Mutating a nanobody against PapB

The target was PapB, the major pilus subunit operon regulatory protein of Enterobacteriaceae.

Target sequence: MDGVVSDYNFFLEKSHCSRIRRGVIKPGILTDEQYELLIELSPVYSSKIIYAMRDYLVAGHPRKTVCERHNVSNGYLSTSLKKLYYTNSVVIRLMQIYKSNHQ

Starting nanobody binder, numbered sequentially: QVQLVESGGGLVQAGGSLKVSCAASGRTYTPLIEAWFRQAPGKEREFVSGIRFSGRTEYADSVKGRFTISRDNTKNTVSLQMDSLKPEDTAVYYCAAADRFRLDITDPGGYDYWGQGTQVTVSS

The predicted pose of the binder on its target:
């Protein structure tokens, strides 16, 4: 029982990490319109972290600079970015489905 | 506690210009959306202009090319420069702010804070 639950939880964690990796966004490449859309779709609500992630994803500022400027921890920034990366991974999957249906 | 106070309203002749401003107090971070709405007697409150956290702006069709929204984060103010004013622009002008981002910024129901309004009257 415990071994089966542990294997199941490991599988779920690995699947989630893999999905986040598929949606990773290189800092500085997003347009503001793209970022707005991702924020609309993501469970991220704090103005503070939304402005911080904008500096990273849109403006391309280094993580250390962003954290110091906005008084956010590196852990909070990382956790919040993962929410956007997960959302972006879902968007990419939807795009692939729509492309297949169009073709 | 966020408080918004409009200023700069008044009486102006058609073809003239006026600038209304909105000063914000009681917040620790810039809102995600700031906007101007207006309400003429007997009419519903309507969207005039808005500015997103990104700096991207939006204007109602009736004011495009005549009105310019701007934000000064160092002074916690948002302003609306109104040029080529028409009698139809006569209304109470309200500033509004939202702490939660929504893609549709034209809906008054999406705003958390409202000012008391400033009267703009355009004589013919």
């Amino acid at each position: 029982m415990d071994g089966v639950v542990s294997d199941y939880n490991f599988f779920l964690e690995k699947s989630h990490c893999s999905r986040i990796r598929r949606g990773v966004i290189k800092p500085g490449i997003l347009t503001d319109e793209q970022y707005e859309l991702l924020i609309e779709l993501s469970p991220v609500y704090s103005s503070k972290i939304i402005y911080a992630m904008r500096d990273y994803l849109v403006a391309g500022h280094p993580r250390k600079t962003v954290c110091e400027r906005h008084n956010v921890s590196n852990g909070y920034l990382s956790t919040s970015l993962k929410k956007l990366y997960y959302t972006n991974s879902v968007v990419i999957r939807l795009m692939q489905i729509y492309k297949s249906n169009h073709q | 506690q966020v408080q918004l106070v409009e200023s700069g309203g008044g009486l102006v002749q058609a073809g003239g210009s006026l600038k209304v401003s909105c000063a914000a107090s009681g917040r620790t971070y810039t809102p995600l959306i700031e906007a101007w709405f207006r309400q003429a007697p007997g009419k519903e409150r309507e969207f005039v202009s808005g500015i997103r956290f990104s700096g991207r702006t939006e204007y109602a069709d009736s004011v495009k090319g005549r009105f310019t929204i701007s934000r000064d984060n160092t002074k916690n103010t948002v302003s609306l420069q109104m040029d080529s004013l028409k009698p139809e622009d006569t209304a109470v002008y309200y500033c509004a702010a939202a702490d939660r981002f929504r893609l549709d910024i034209t809906d008054p129901g999406g705003y958390d804070y409202w000012g008391q309004g400033t009267q703009v009257t355009v004589s013919s």

All structures and binding outcomes described here were computed predictions rather than measurements.

The first mutant carried Arg52Gln in the binder's CDR2, where the arginine lay in marginal contact with target Glu36. The model estimated that the mutation diminished binding. No reliable pose emerged, but losing a positive charge near the glutamate was a plausible cause.

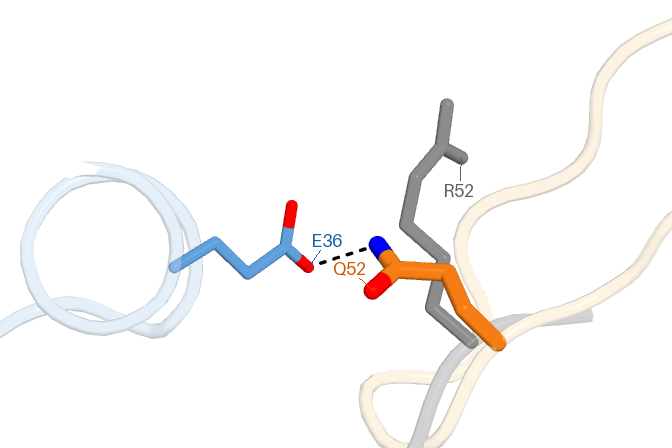
Arg52Gln beside target Glu36, with the old side chain gray, the new one orange and target residues blue. In every panel, a dashed line is a polar contact in that particular model; the discussion ignores those that don't recur across predictions.

Tyr29Arg and Ser54Arg came next. Tyr29 in CDR1 rested against target Ser47 and Lys48, while Ser54 in CDR2 touched target Asp32 and hydrogen-bonded to target Glu36 and, through the backbone, target Arg54. Calculations indicated that the pair strongly disfavored complex formation. The binder could not be placed with confidence; either arginine may have been repelled by a basic target neighbor.

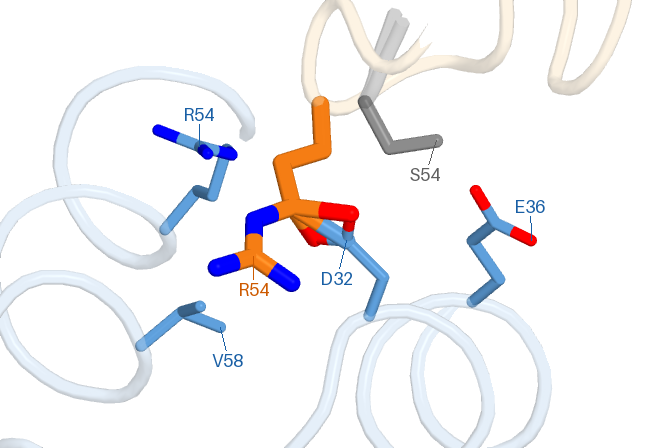
Ser54Arg with target Asp32, Glu36, Arg54 and Val58.

Tyr29Phe and Ser54Ala removed the hydroxyl groups from those same binder residues. Given these mutations, the model expected weaker binding. Phe29 had no consistent target contact, and Ala54 touched target Asp32, Glu36 and Arg54 without hydrogen-bonding. Either hydroxyl could have mattered.

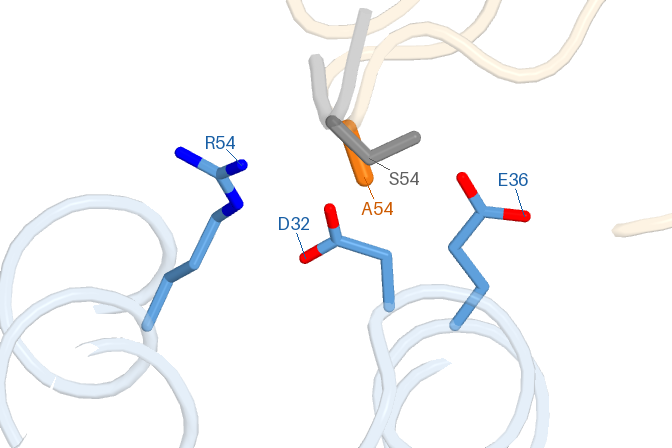
Ser54Ala with target Asp32, Glu36 and Arg54.

Arg52Tyr was combined with Arg56Gly. Both CDR2 arginines lay by target Glu36, and Arg56 formed a salt bridge with it while also touching target Glu33. This change was predicted to weaken binding greatly. The pose was uncertain, possibly because the loop had lost the charges that complemented this acidic helix.

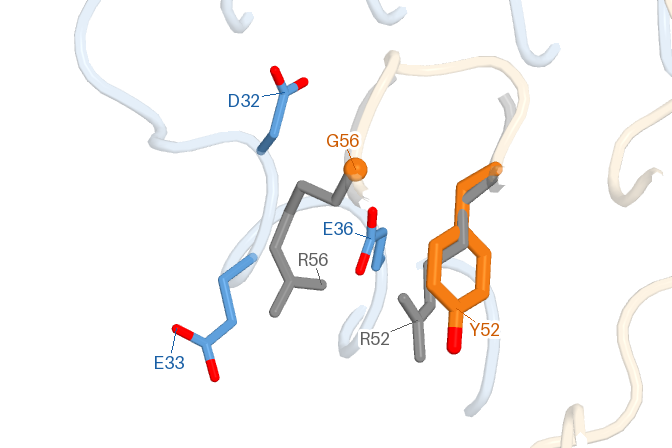
Arg52Tyr and Arg56Gly overlaid on the baseline pose, with target Asp32, Glu33 and Glu36.

The next mutant joined Phe53Leu to Asp99Ala. Phe53 in CDR2 nestled among target Tyr35, Glu36, Ile50, Tyr51 and Arg54, whereas Asp99 in CDR3 only grazed target Tyr45 and Ser47. Together, the mutations appeared to disfavor binding strongly in the model. No dependable pose was found, and this mutant could not apportion the loss.

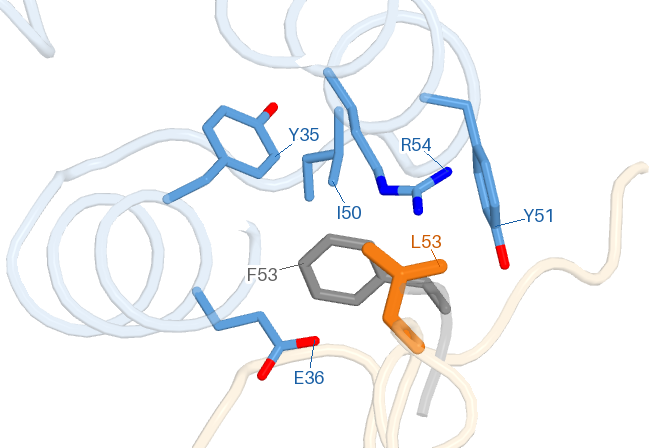
Phe53Leu with target Tyr35, Glu36, Ile50, Tyr51 and Arg54.

Phe53Leu was then tested alone at that largely hydrophobic site. Predicted affinity fell, though less than with the pair. The pose again remained unresolved. Leucine probably filled the site less well than a flat ring, and the comparison suggested that Asp99Ala had added a cost of its own.

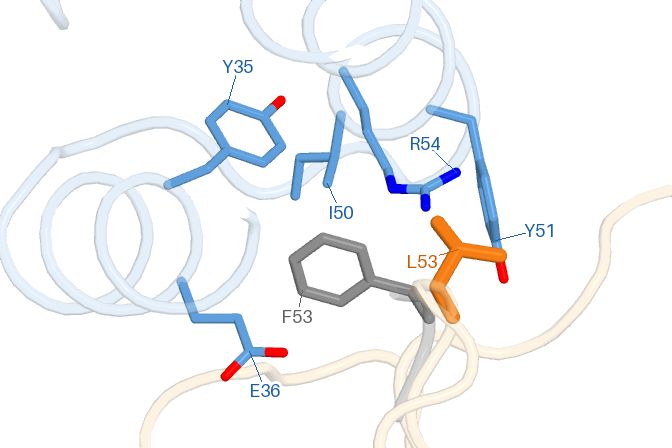
Phe53Leu overlaid on the baseline pose, with target Tyr35, Glu36, Ile50, Tyr51 and Arg54.

Phe53Tyr added a hydroxyl to the same ring, and Arg100Lys replaced a CDR3 residue lying against target Tyr45. The model estimated that binding decreased. With no trustworthy pose, both a poorly accommodated hydroxyl and the loss of arginine's flat guanidinium group were possible explanations.

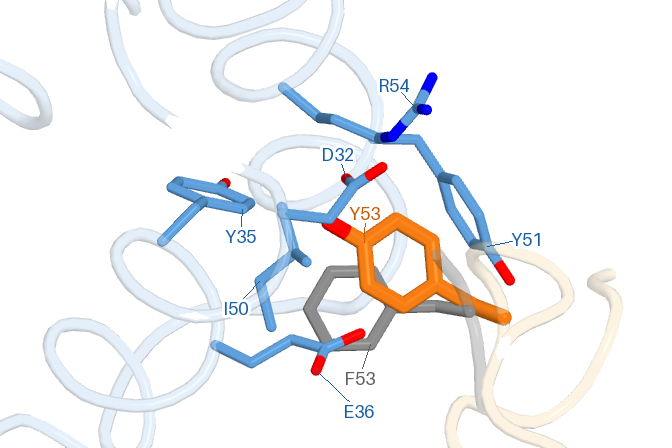
Phe53Tyr with target Asp32, Tyr35, Glu36, Ile50, Tyr51 and Arg54.

Leu103Ser altered a CDR3 residue that touched target Leu37 and Glu40 and made a backbone hydrogen bond to the latter. Calculations indicated that it favored complex formation, and this mutant became the baseline. Ser103 kept the backbone bond and added side-chain hydrogen bonding to Glu40. A hydroxyl apparently suited the carboxylate well enough to offset the lost leucine packing and binder Phe101's lost contact with target Ile39.

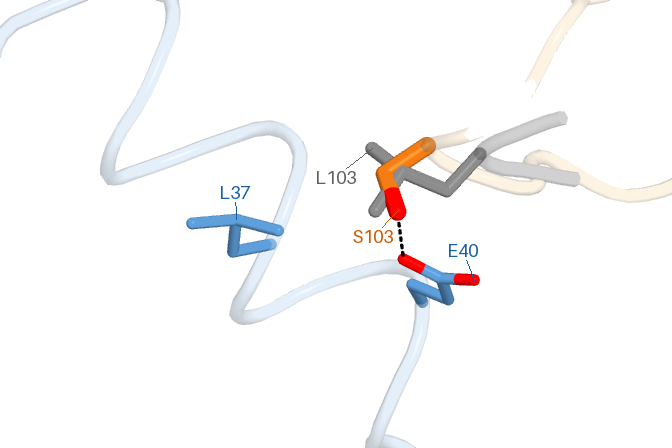
Leu103Ser with target Leu37 and Glu40.

Leu32Ala shortened a CDR1 side chain that sat against target Ser47 and Ile50. The model expected binding far weaker than that of the new baseline. Ala32 merely brushed target Tyr51, and binder Phe53 lost touch with target Tyr35 and Glu36. Although binder Phe101 gained contacts with target Ile39 and Ile50, the leucine's bulk seemed necessary to seat the surrounding residues.

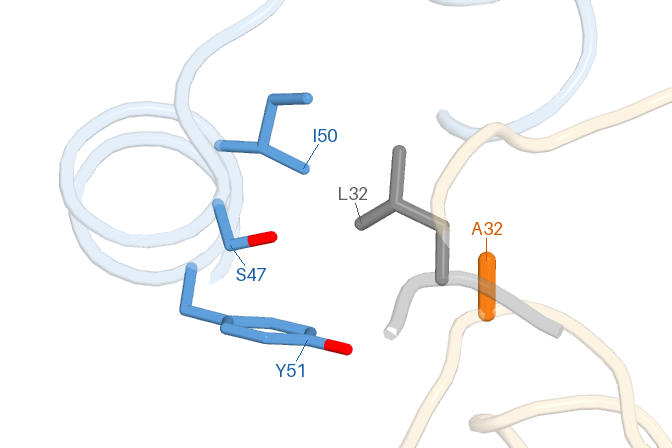
Leu32Ala with target Ser47, Ile50 and Tyr51.

Leu32Asp and Phe53Met changed two binder residues that shared target Ile50 as a neighbor. The pair was predicted to weaken binding severely. No credible pose resulted. Burying a charge beside isoleucine would be costly, as might replacing a rigid ring with a flexible chain.

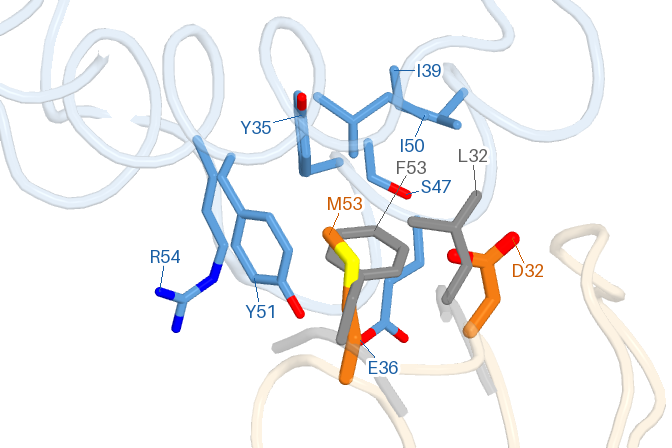
Leu32Asp and Phe53Met with target Tyr35, Glu36, Ile39, Ser47, Ile50, Tyr51 and Arg54.

Pro31Phe was paired with Ser54Thr. In the baseline, CDR1's Pro31 only skimmed target Tyr51, while Ser54 touched target Asp32 and hydrogen-bonded to target Glu36. The combination appeared to favor binding in the model and became the baseline. Phe31 made a backbone hydrogen bond to Tyr51, and Thr54 preserved the serine's interactions while also reaching target Arg54. Either an altered CDR1 backbone or threonine's extra methyl could have helped.

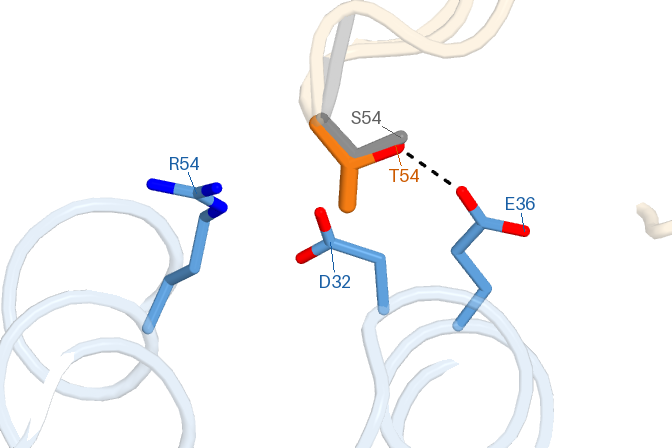
Ser54Thr with target Asp32, Glu36 and Arg54.

Arg102Glu reversed a charge in CDR3, at a residue in faint contact with target Glu40. Predicted affinity dropped. Glu102 remained just as peripheral, while binder Arg100 moved from target Tyr45 to Pro43. Repulsion between the glutamates was a likely contributor, since charges act without close packing.

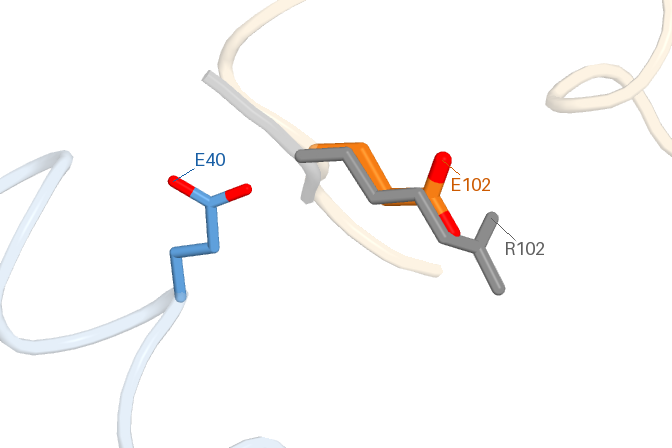
Arg102Glu with target Glu40.

Arg52Asn replaced a binder arginine that by now formed a salt bridge with target Glu36. The model estimated that it reduced binding. Asn52 hydrogen-bonded to Glu36, but binder Phe53 and Arg56 lost some packing, and new target contacts from binder Tyr29 did not compensate. As with glutamine, a neutral amide seemed a poor substitute for the charge.

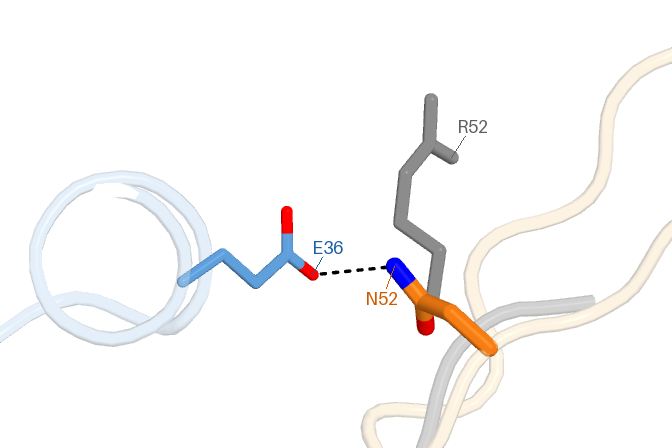
Arg52Asn with target Glu36.

Leu32Tyr enlarged the binder residue against target Ser47 and Ile50, while Thr54Ser restored serine at the hydrogen bond to target Glu36. Calculations indicated that the pair heavily disfavored complex formation. The model settled on no clear pose. Because serine had been tolerated earlier, crowding by tyrosine was the likelier cause, though it was not isolated.

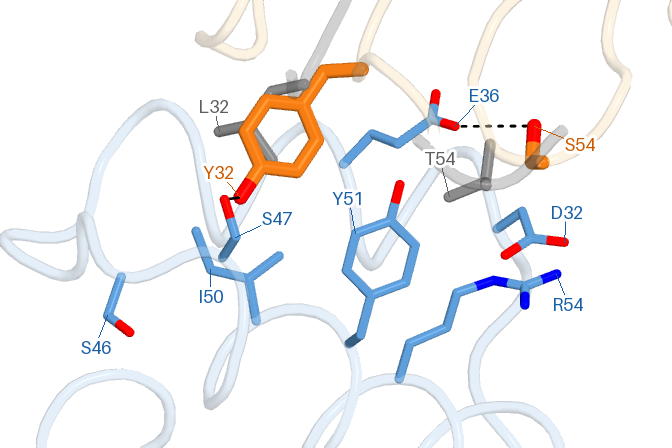
Leu32Tyr and Thr54Ser with target Asp32, Glu36, Ser46, Ser47, Ile50, Tyr51 and Arg54.

Thr30Trp changed a CDR1 residue that lay against target Tyr51 and made a backbone hydrogen bond to target Ser47. Given this mutation, the model expected improved binding, and it was carried forward. Trp30 kept both interactions, and binder Tyr29 gained contacts with target Ser47, Lys48 and Tyr51. The broad indole may have covered Tyr51 better and steadied the loop.

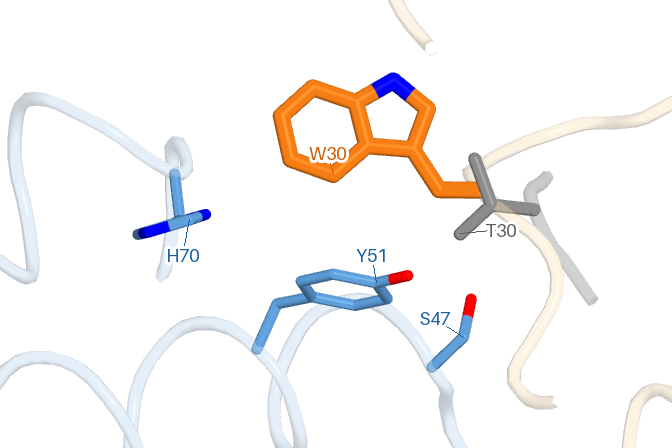
Thr30Trp with target Ser47, Tyr51 and His70.

Phe31Leu altered a binder residue whose contact was a backbone hydrogen bond to target Tyr51. It was predicted to leave binding about the same, so the baseline kept phenylalanine. Leu31 made the same bond, suggesting that the ring itself contributed little.

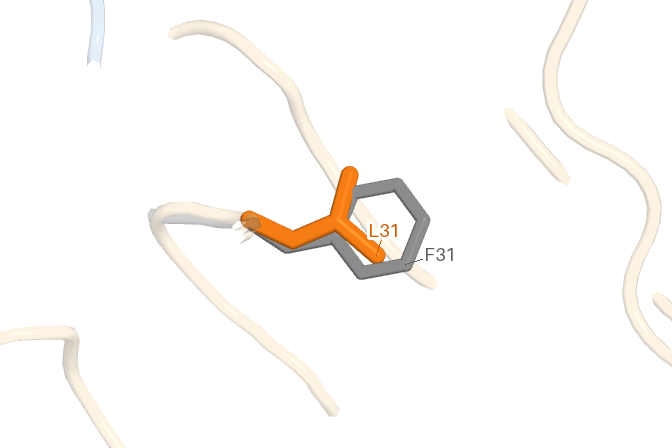
Phe31Leu, with no target residue close enough to be drawn.

Phe31Trp and Leu32Tyr enlarged both that residue and its neighbor, which rested on target Ser47, Ile50 and Tyr51. Together, they appeared to disfavor binding sharply in the model. The binder shifted: Tyr32 met target Ile39 and Ile50, Trp31 had no lasting contact, and Tyr29 lost its packing. Crowding at position 32 would explain both Leu32Tyr mutants, although Trp31 may have contributed.

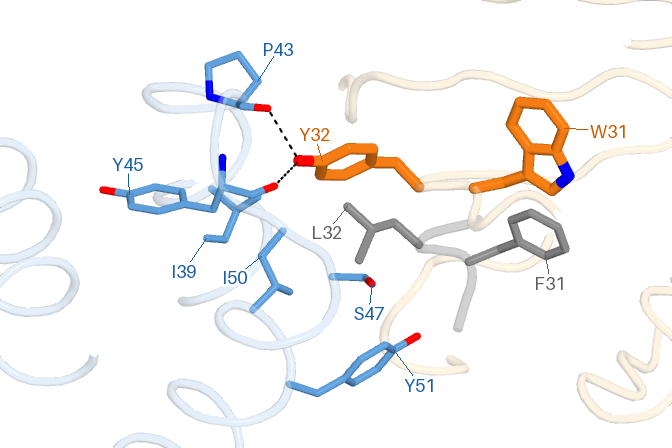
Phe31Trp and Leu32Tyr with target Ile39, Pro43, Tyr45, Ser47, Ile50 and Tyr51.

The best design combined Thr30Trp, Pro31Phe, Ser54Thr and Leu103Ser. It had a confidently modelled interface and was predicted to bind far better than the starting nanobody.

Final sequence: QVQLVESGGGLVQAGGSLKVSCAASGRTYWFLIEAWFRQAPGKEREFVSGIRFTGRTEYADSVKGRFTISRDNTKNTVSLQMDSLKPEDTAVYYCAAADRFRSDITDPGGYDYWGQGTQVTVSS

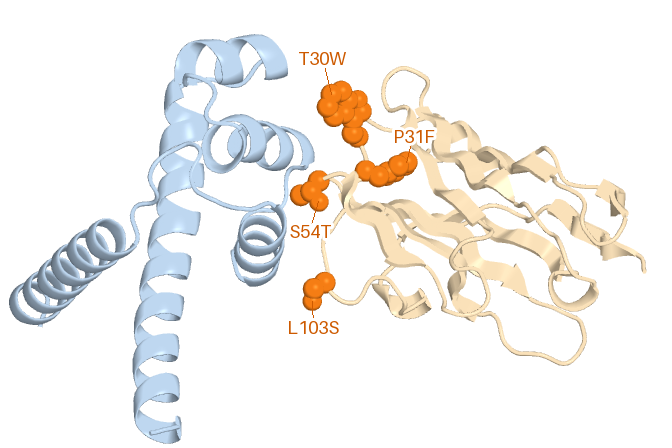
The final complex, with the target pale blue, the binder pale orange and side chains that differ from the start as orange spheres.

Against the target surface around Ile50 and Tyr51, the predictions favored closely fitted hydrophobic binder residues: leucine at 32, phenylalanine at 53 and tryptophan at 30. Position 31 bonded through its backbone and accepted phenylalanine or leucine. Binder Tyr29 extended this patch and hydrogen-bonded to target His70 in the final model, while binder Arg100 rested on target Tyr45.

Along the target's acidic helix, the predictions favored positive charges and small hydroxyl groups: binder Arg52, Arg56 and Thr54 at target Glu36, and binder Ser103 at target Glu40, with Phe101 lying against both glutamates. They argued against neutralizing binder Arg52, placing an acid at 102 or exchanging Phe53 for leucine. Position 32 looked especially restrictive, since every mutant with a smaller, charged or larger residue there, alone or in combination, was predicted to bind much more weakly.